The binder, a nanobody, covers a surface of a barstar family protein from Streptomyces formed by β-strands, nearby loops and a few helical residues. All structures and binding outcomes here are predictions, untested by experiment.

Target sequence: MHIITAGGGVCLDELLPASGSVYVARLSGQDMPDEIATFQHFYEFLKFPEYFGWNWNAFYDCMRDLRWLSSDYHVLIIESAESILSEDDVAREEFFRTLLRVGQAWSYTKRPEGVTLSKLSVVLSCGTESASSLARWLGELQNPRKC

Starting nanobody: QVQLQESGGGLVQAGGSLTLSCAVSGLTFSNYASGWFRQAPGKEREFVAAINRDGDITYYTDSVKGRFTISRDNAKNTVFLQMNSLKPEDTAVYYCAAVRSTPNVFHFGENGELYWGQGTQVTVSS

Computed backbone of the complex, before any changes:
Amino acid sequence: MHIITAGGGVCLDELLPASGSVYVARLSGQDMPDEIATFQHFYEFLKFPEYFGWNWNAFYDCMRDLRWLSSDYHVLIIESAESILSEDDVAREEFFRTLLRVGQAWSYTKRPEGVTLSKLSVVLSCGTESASSLARWLGELQNPRKC
Amino acid sequence: QVQLQESGGGLVQAGGSLTLSCAVSGLTFSNYASGWFRQAPGKEREFVAAINRDGDITYYTDSVKGRFTISRDNAKNTVFLQMNSLKPEDTAVYYCAAVRSTPNVFHFGENGELYWGQGTQVTVSS
């Protein structure tokens, strides 16, 4: 998962395949104020199938699959990432934990020989002041303190 | 009839520069993402650079990062590749491509409305 500062354009240099097809979807955290809006945004732009169950487990299953997109590589750009579920801390944590699980699942996906690029890359774009705090918060999610 | 026509190729010495252009006709180019691919003799066609329909998202293969710049002019239905600091390993036939997209989604692949140009030769001498 990559965090960048918004600056008028997105350069995906490290996410480029040497060959193969690429599906790029650009979503906005401003369109994700609650769980249903978040699922609707992903459903529309990642073309989730009609069997999508509209819950976090169904979201994980679809995000881990993406075979209906018929692409070798996928790039998901989420602009205004600081706005994702910003008024619902429980849902926001579940969203990012789910994306981290999705990223791990894709890291084990078989690739053509000699290729190390993941078949799904997630780019979070946010303001300069938000980028450091988001990166720190995501790090805490991956390495939670013991309860 | 959709046509993509590359121009600007040629012979150049290492360290030199070239600008490739791709004129697109027969479609509303502002609804399309675009990109450049290249194929060296005996190698598979490889991705070089891409730009979304609005021009605010770009990406490049590692070997050209910092040396090549993709841009577009939707009023002229044209996509460009500025190639600086050219190396002999950049020698290839360069192809432009266009794919139907929305502001939020684009897909380069064999599925959907993918169009290719005829190619322009770039030769970089040492």

Numbering is sequential along each chain, without an antibody scheme. All mutations are in the binder.

## Round 1

Ile57→Glu/Thr58→Gly/Phe108→Leu alters CDR2 and CDR3. Ile57 rests against target Leu12 and Arg26, while the backbones of Thr58 and Phe108 hydrogen-bond to target Val10/Leu12 and Val22, respectively. The predicted outcome is a loss, with no reliable pose. Removing nonpolar packing and loosening the backbone may both contribute.

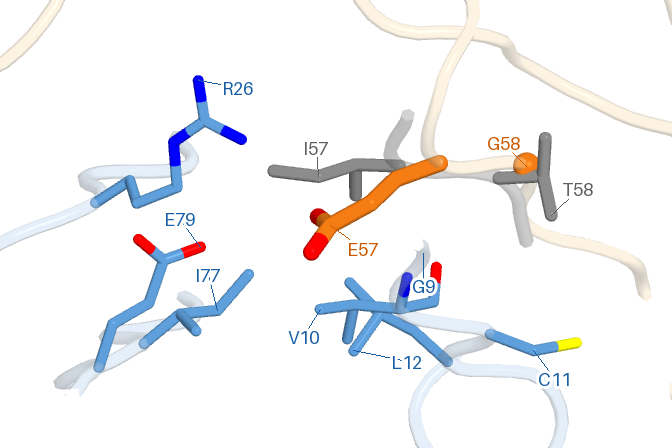
Ile57→Glu/Thr58→Gly near target Val10, Leu12 and Arg26, with old side chains gray, new ones orange and target residues blue. Here and below, any dashes link polar atoms that lie close in one sampled model; the text follows the consensus of the predictions, so the two can differ.

## Round 2

Glu110→Pro/Leu114→Asn changes two CDR3 residues lacking steady target contact. The binder's modelled grip tightens, and this variant becomes the current lead. Pro110 grazes target Gly20 and Ser21, while Asn114 makes no lasting contact. Proline may stiffen the loop, but neither mutation is tested alone.

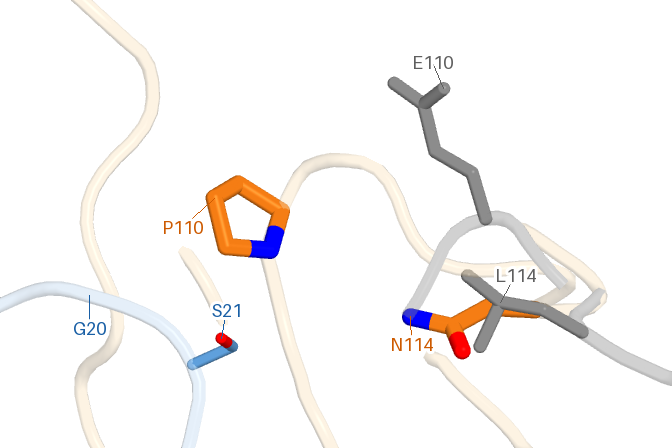
Glu110→Pro/Leu114→Asn, with target Gly20 and Ser21.

## Round 3

Gly112→His replaces another CDR3 residue without a stable contact. Bearing it, the binder is predicted to bind more strongly, and His112 is kept. It forms no steady contact either, leaving the gain unexplained.

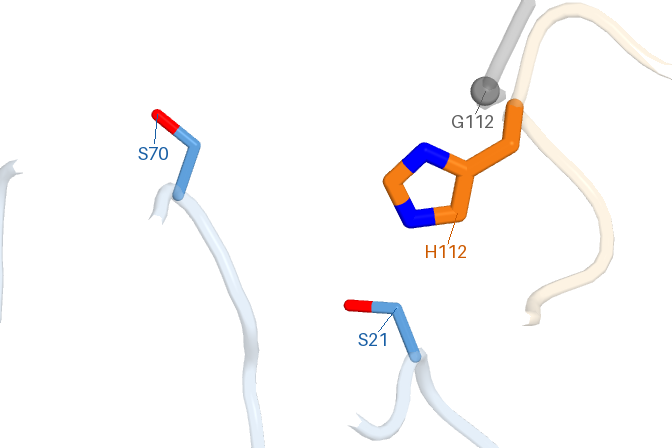
Gly112→His, with target Ser21 and Ser70.

## Round 4

Gly109→Gln adds a side chain where CDR3 brushes target Gly20 and Ser21. Computed engagement improves, and the mutation is retained. Gln109 only skims target Ser21 and Ser70, but binder Tyr59 and His107 gain hydrogen bonds to the backbone at target Pro17 and Leu69. Although some CDR2 packing is lost, the net benefit may come from this resettling.

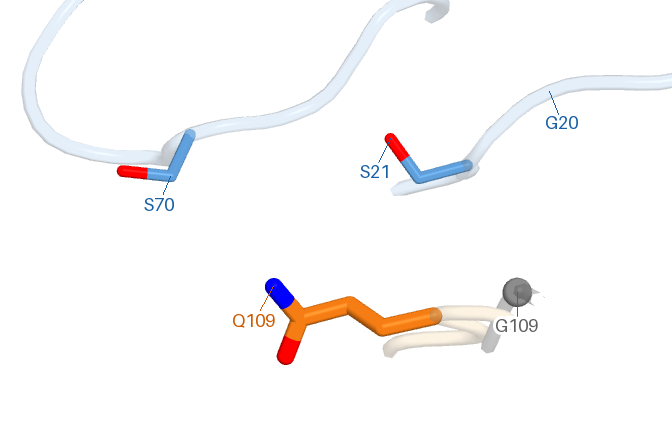
Gly109→Gln near target Gly20, Ser21 and Ser70.

## Round 5

Asn52→Thr/Tyr59→Thr alters CDR2. Asn52 lightly touches target Arg26; Tyr59 lies against target Leu16 and Val22 and hydrogen-bonds to the Pro17 backbone. The predicted grip loosens greatly, and no dependable pose emerges. Threonine at 59 may be too small and polar for this patch, though Thr52 could share the blame.

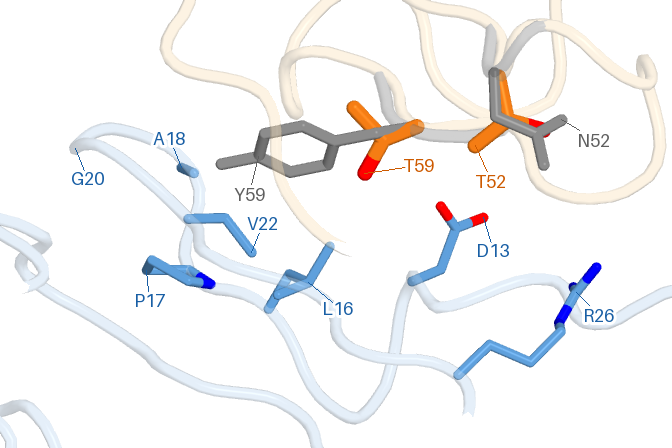
Asn52→Thr/Tyr59→Thr, with target Leu16, Pro17, Val22 and Arg26.

## Round 6

Phe108→Ile changes a CDR3 residue whose backbone pairs with target Val22. The binder is predicted to bind far less strongly than the current lead, and its placement becomes uncertain. A backbone bond needs no particular side chain, so the contacts do not explain this.

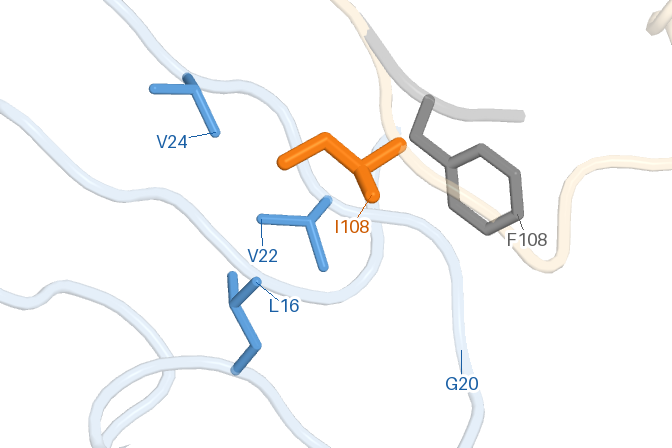
Phe108→Ile near target Leu16, Val22 and Val24.

## Round 7

Pro103→Arg introduces a charge at a CDR3 position with no steady contact in the current lead. The computed result is a loss. Arg103 forms a salt bridge with target Glu79 but approaches the like-charged Arg26, and binder His107 loses its hydrogen bonds to target Leu69 and Ser71. In this setting, those costs apparently outweigh the bridge.

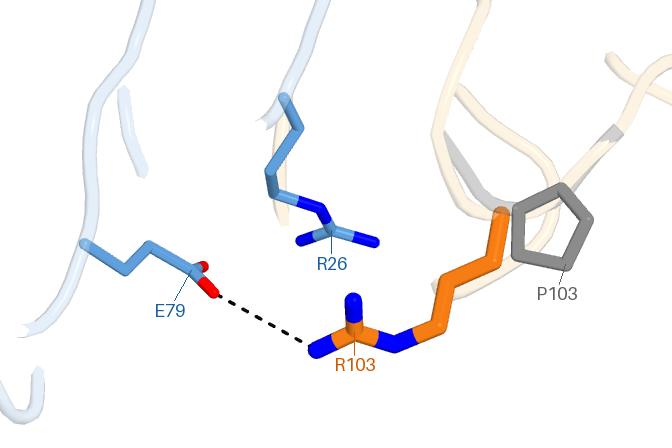
Pro103→Arg beside target Arg26 and Glu79.

## Round 8

Asp56→Glu/Phe106→Glu alters both loops. Asp56 makes a salt bridge with target Arg26 and a backbone bond with Val10; Phe106 both covers target Val24 and pairs with its backbone. The modelled grip weakens sharply, leaving no credible pose. A carboxylate against valine is a plausible cause, although the longer acid at 56 may also matter.

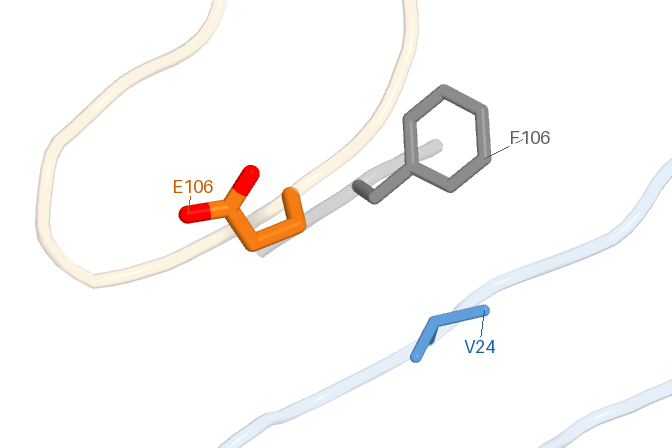
Phe106→Glu beside target Val24.

## Round 9

Tyr59→Ile/Pro103→Arg pairs the arginine with a replacement for the tyrosine contacting target Leu16, Pro17 and Val22. Predicted binding strengthens, and both mutations enter the current lead. The pose shifts: Ile59 nestles among target Leu12, Val24 and Val75, Arg103 hydrogen-bonds to the backbone of target Arg26, and framework Phe47 meets target Leu16. Since Arg103 alone was unfavorable, Ile59 makes the difference, probably by fitting this aliphatic patch.

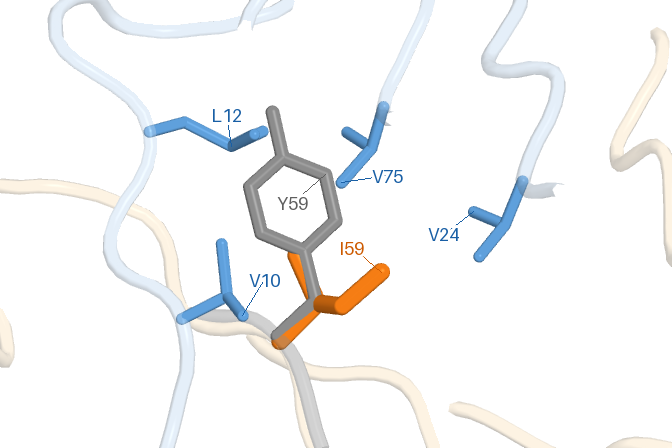
Tyr59→Ile among target Val10, Leu12, Val24 and Val75.

## Round 10

Asp56→Leu/Pro110→Tyr replaces the acid bridging to target Arg26 and the proline now lying along target Ser19, Gly20 and Ser21. The predicted outcome is a large loss. Leu56 scarcely reaches Arg26, Tyr110 contacts Ser19 and Gly20, and binder Arg103 loses its hydrogen bond. The missing salt bridge is a likely cost, confounded by the bulkier residue at 110.

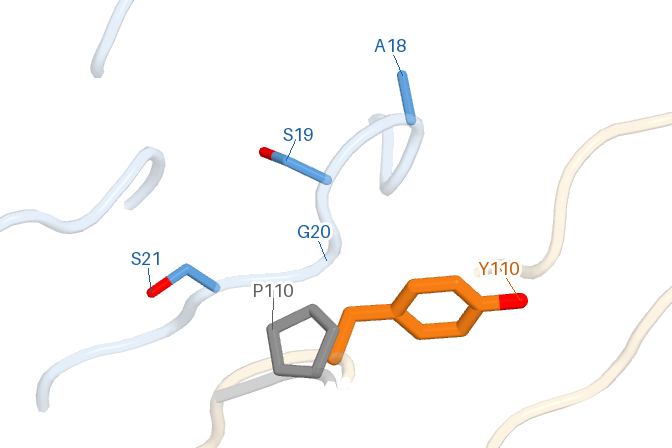
Pro110→Tyr beside target Ser19, Gly20 and Ser21.

## Round 11

Ile57→His changes a CDR2 side chain resting on target Arg26 and Ile77. The computed grip is much looser, with no trustworthy pose. Like the glutamate tried earlier, histidine is polar and probably a poor match for Ile77 and the aliphatic stem of Arg26.

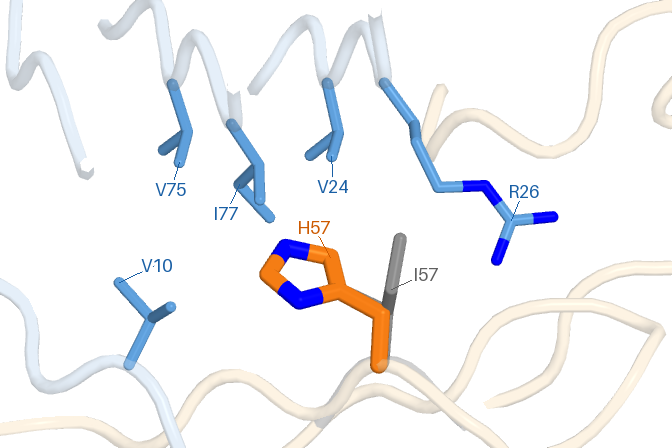
Ile57→His near target Val24, Arg26 and Ile77.

## Round 12

Asp56→Ser/Pro110→Trp revisits the partners of target Arg26 and the Ser19–Ser21 stretch. This binder is expected to bind far more weakly. Ser56 hydrogen-bonds to Arg26, and Trp110 contacts Ser19 and Gly20 without Ser21. A neutral hydrogen bond may not replace the charge pair, but the aromatic at 110 again prevents a clean attribution.

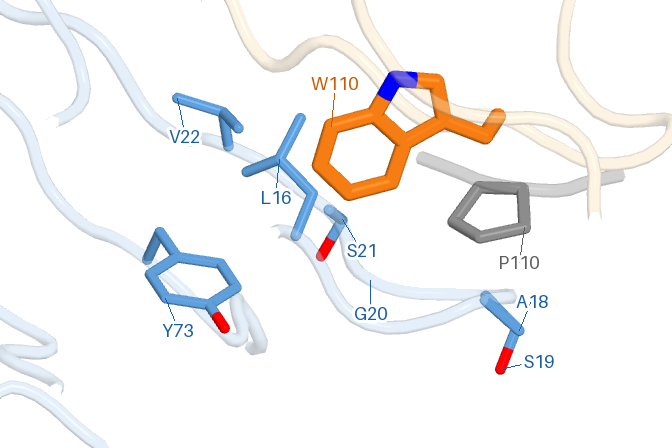
Pro110→Trp beside target Ser19, Gly20 and Ser21.

## Round 13

Ile59→Tyr/Phe108→Ile changes the residue set among target Leu12, Val24 and Val75 and the one paired with target Val22. Predicted engagement falls steeply, and the pose is unresolved. Each mutation recreates a previously unfavorable feature: Tyr59 alongside Arg103, and Ile108 alongside Gln109.

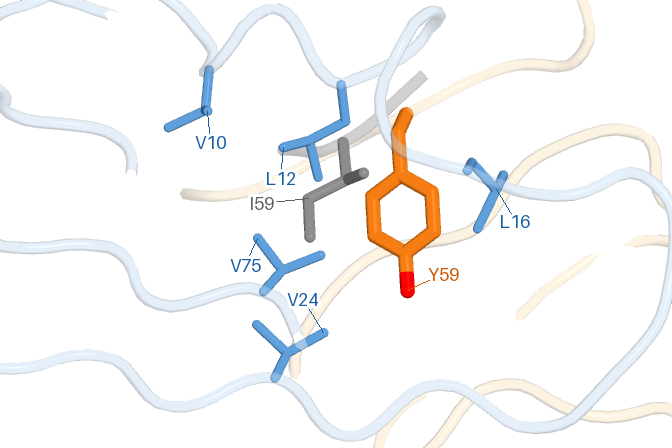
Ile59→Tyr near target Leu12, Leu16, Val24 and Val75.

## Round 14

Phe106→Ile/His107→Arg alters adjacent CDR3 residues. Phe106 covers target Val24, while His107 lies against target Tyr23 and hydrogen-bonds to Ser71. The modelled grip slackens greatly, without a convincing pose. Either ring may supply a fit that its replacement cannot.

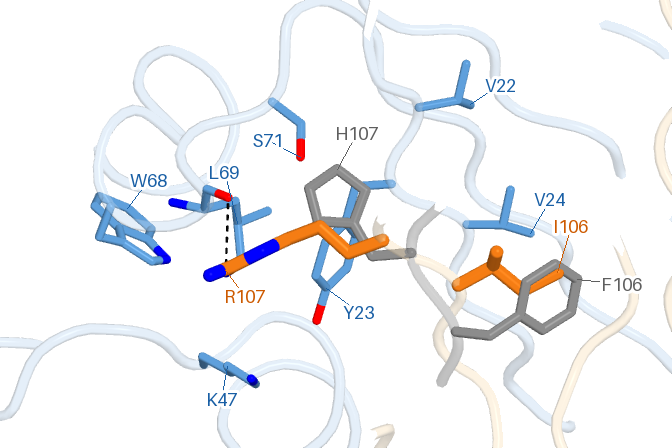
Phe106→Ile/His107→Arg, with target Tyr23, Val24 and Ser71.

## Round 15

Asp54→Glu/Phe108→Ile/Gln109→Gly changes a CDR2 salt-bridge partner of target Arg26, the backbone partner of target Val22 and a residue touching target Ser21. Predicted binding is stronger, and all three carry forward. Glu54 only grazes Arg26, Ile108 keeps the backbone pairing, and Gly109 brushes Gly20 and Ser21. These contacts do not account for the gain. Ile108 fared badly twice beside Gln109, so glycine may give it needed freedom, although Glu54 could also contribute.

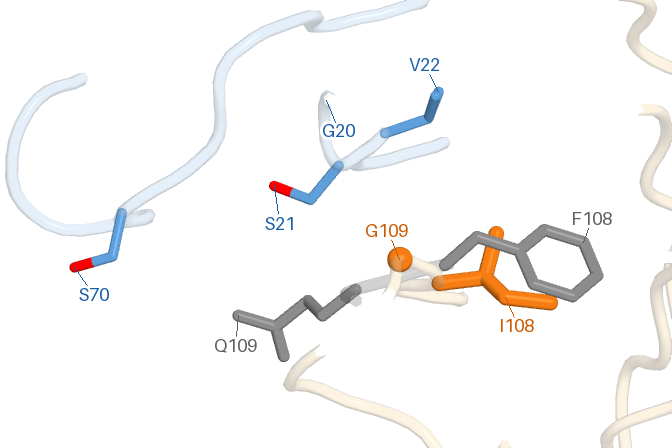
Phe108→Ile/Gln109→Gly near target Gly20, Ser21 and Val22.

## Round 16

Ile59→Glu places a charge where isoleucine contacts target Leu12, Leu16 and Val24. The computed outcome is a large loss. The pose shifts, Glu59 finds no steady partner, and binder Phe47 leaves target Leu16. This nonpolar patch presumably cannot compensate for stripping water from a carboxylate.

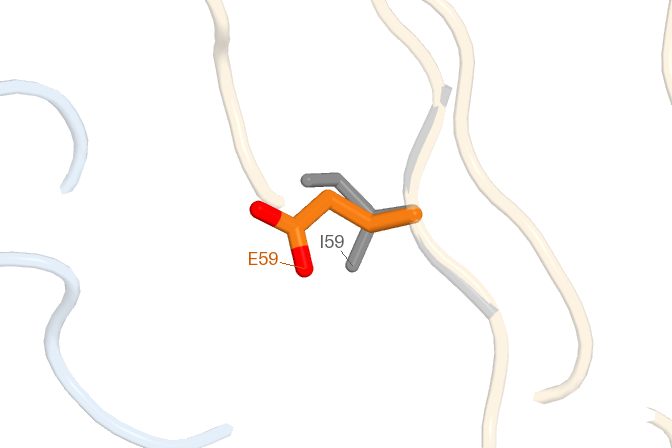
Ile59→Glu, with no target residue close enough to be drawn.

## Round 17

Ile59→Phe/Phe106→Gln changes the same isoleucine and the ring covering target Val24. The predicted grip is far weaker, and no pose can be assigned with confidence. Phenylalanine may crowd the patch in this arrangement, while glutamine offers Val24 less nonpolar surface; their effects are not separated.

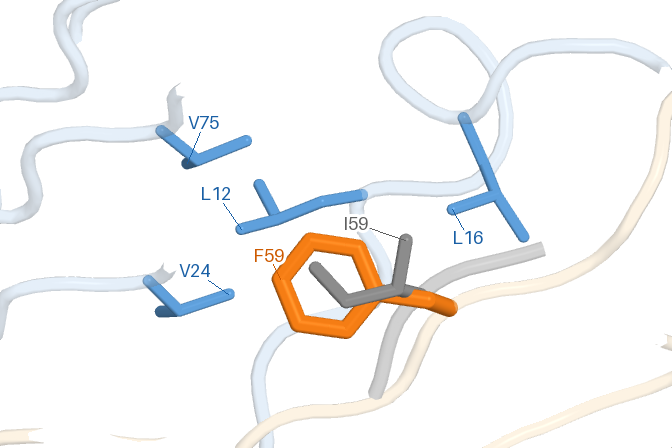
Ile59→Phe near target Leu12, Leu16, Val24 and Val75.

## The best design and what the predictions favor

The best design comes from round 15. It has a confidently modelled interface and is predicted to bind far better than the start. Relative to that start, it carries Asp54→Glu/Tyr59→Ile/Pro103→Arg/Phe108→Ile/Glu110→Pro/Gly112→His/Leu114→Asn.

Final nanobody: QVQLQESGGGLVQAGGSLTLSCAVSGLTFSNYASGWFRQAPGKEREFVAAINREGDITIYTDSVKGRFTISRDNAKNTVFLQMNSLKPEDTAVYYCAAVRSTRNVFHIGPNHENYWGQGTQVTVSS

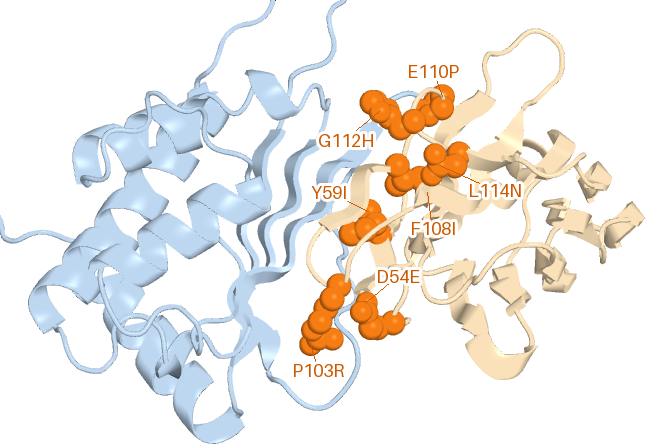
The final complex, with the target pale blue, the binder pale orange and side chains that differ from the start as orange spheres.

The predictions favor a binder that pairs with the target's backbone in two places: CDR3 residues 104, 106 and 108 along target Arg26, Val24 and Val22, and CDR2 residues 56 and 58 along target Val10 and Leu12. Compact aliphatic side chains suit the nonpolar surface between them, with binder Ile59 against target Leu12, Leu16 and Val24, and binder Ile57 against target Arg26 and Ile77.

Binder Asp56 supplies a salt bridge to target Arg26, Phe106 covers target Val24, His107 engages target Tyr23 and Ser71, and Pro110 sits against target Ser19. These four appear worth keeping, although each was replaced only in combination with other mutations. Arg103 is favored only alongside Ile59, and Ile108 only alongside Gly109 and Glu54. The clearest things to avoid are a polar ring at 57 and an acid at 59, with weaker evidence against polar residues at 106 and large aromatics at 110.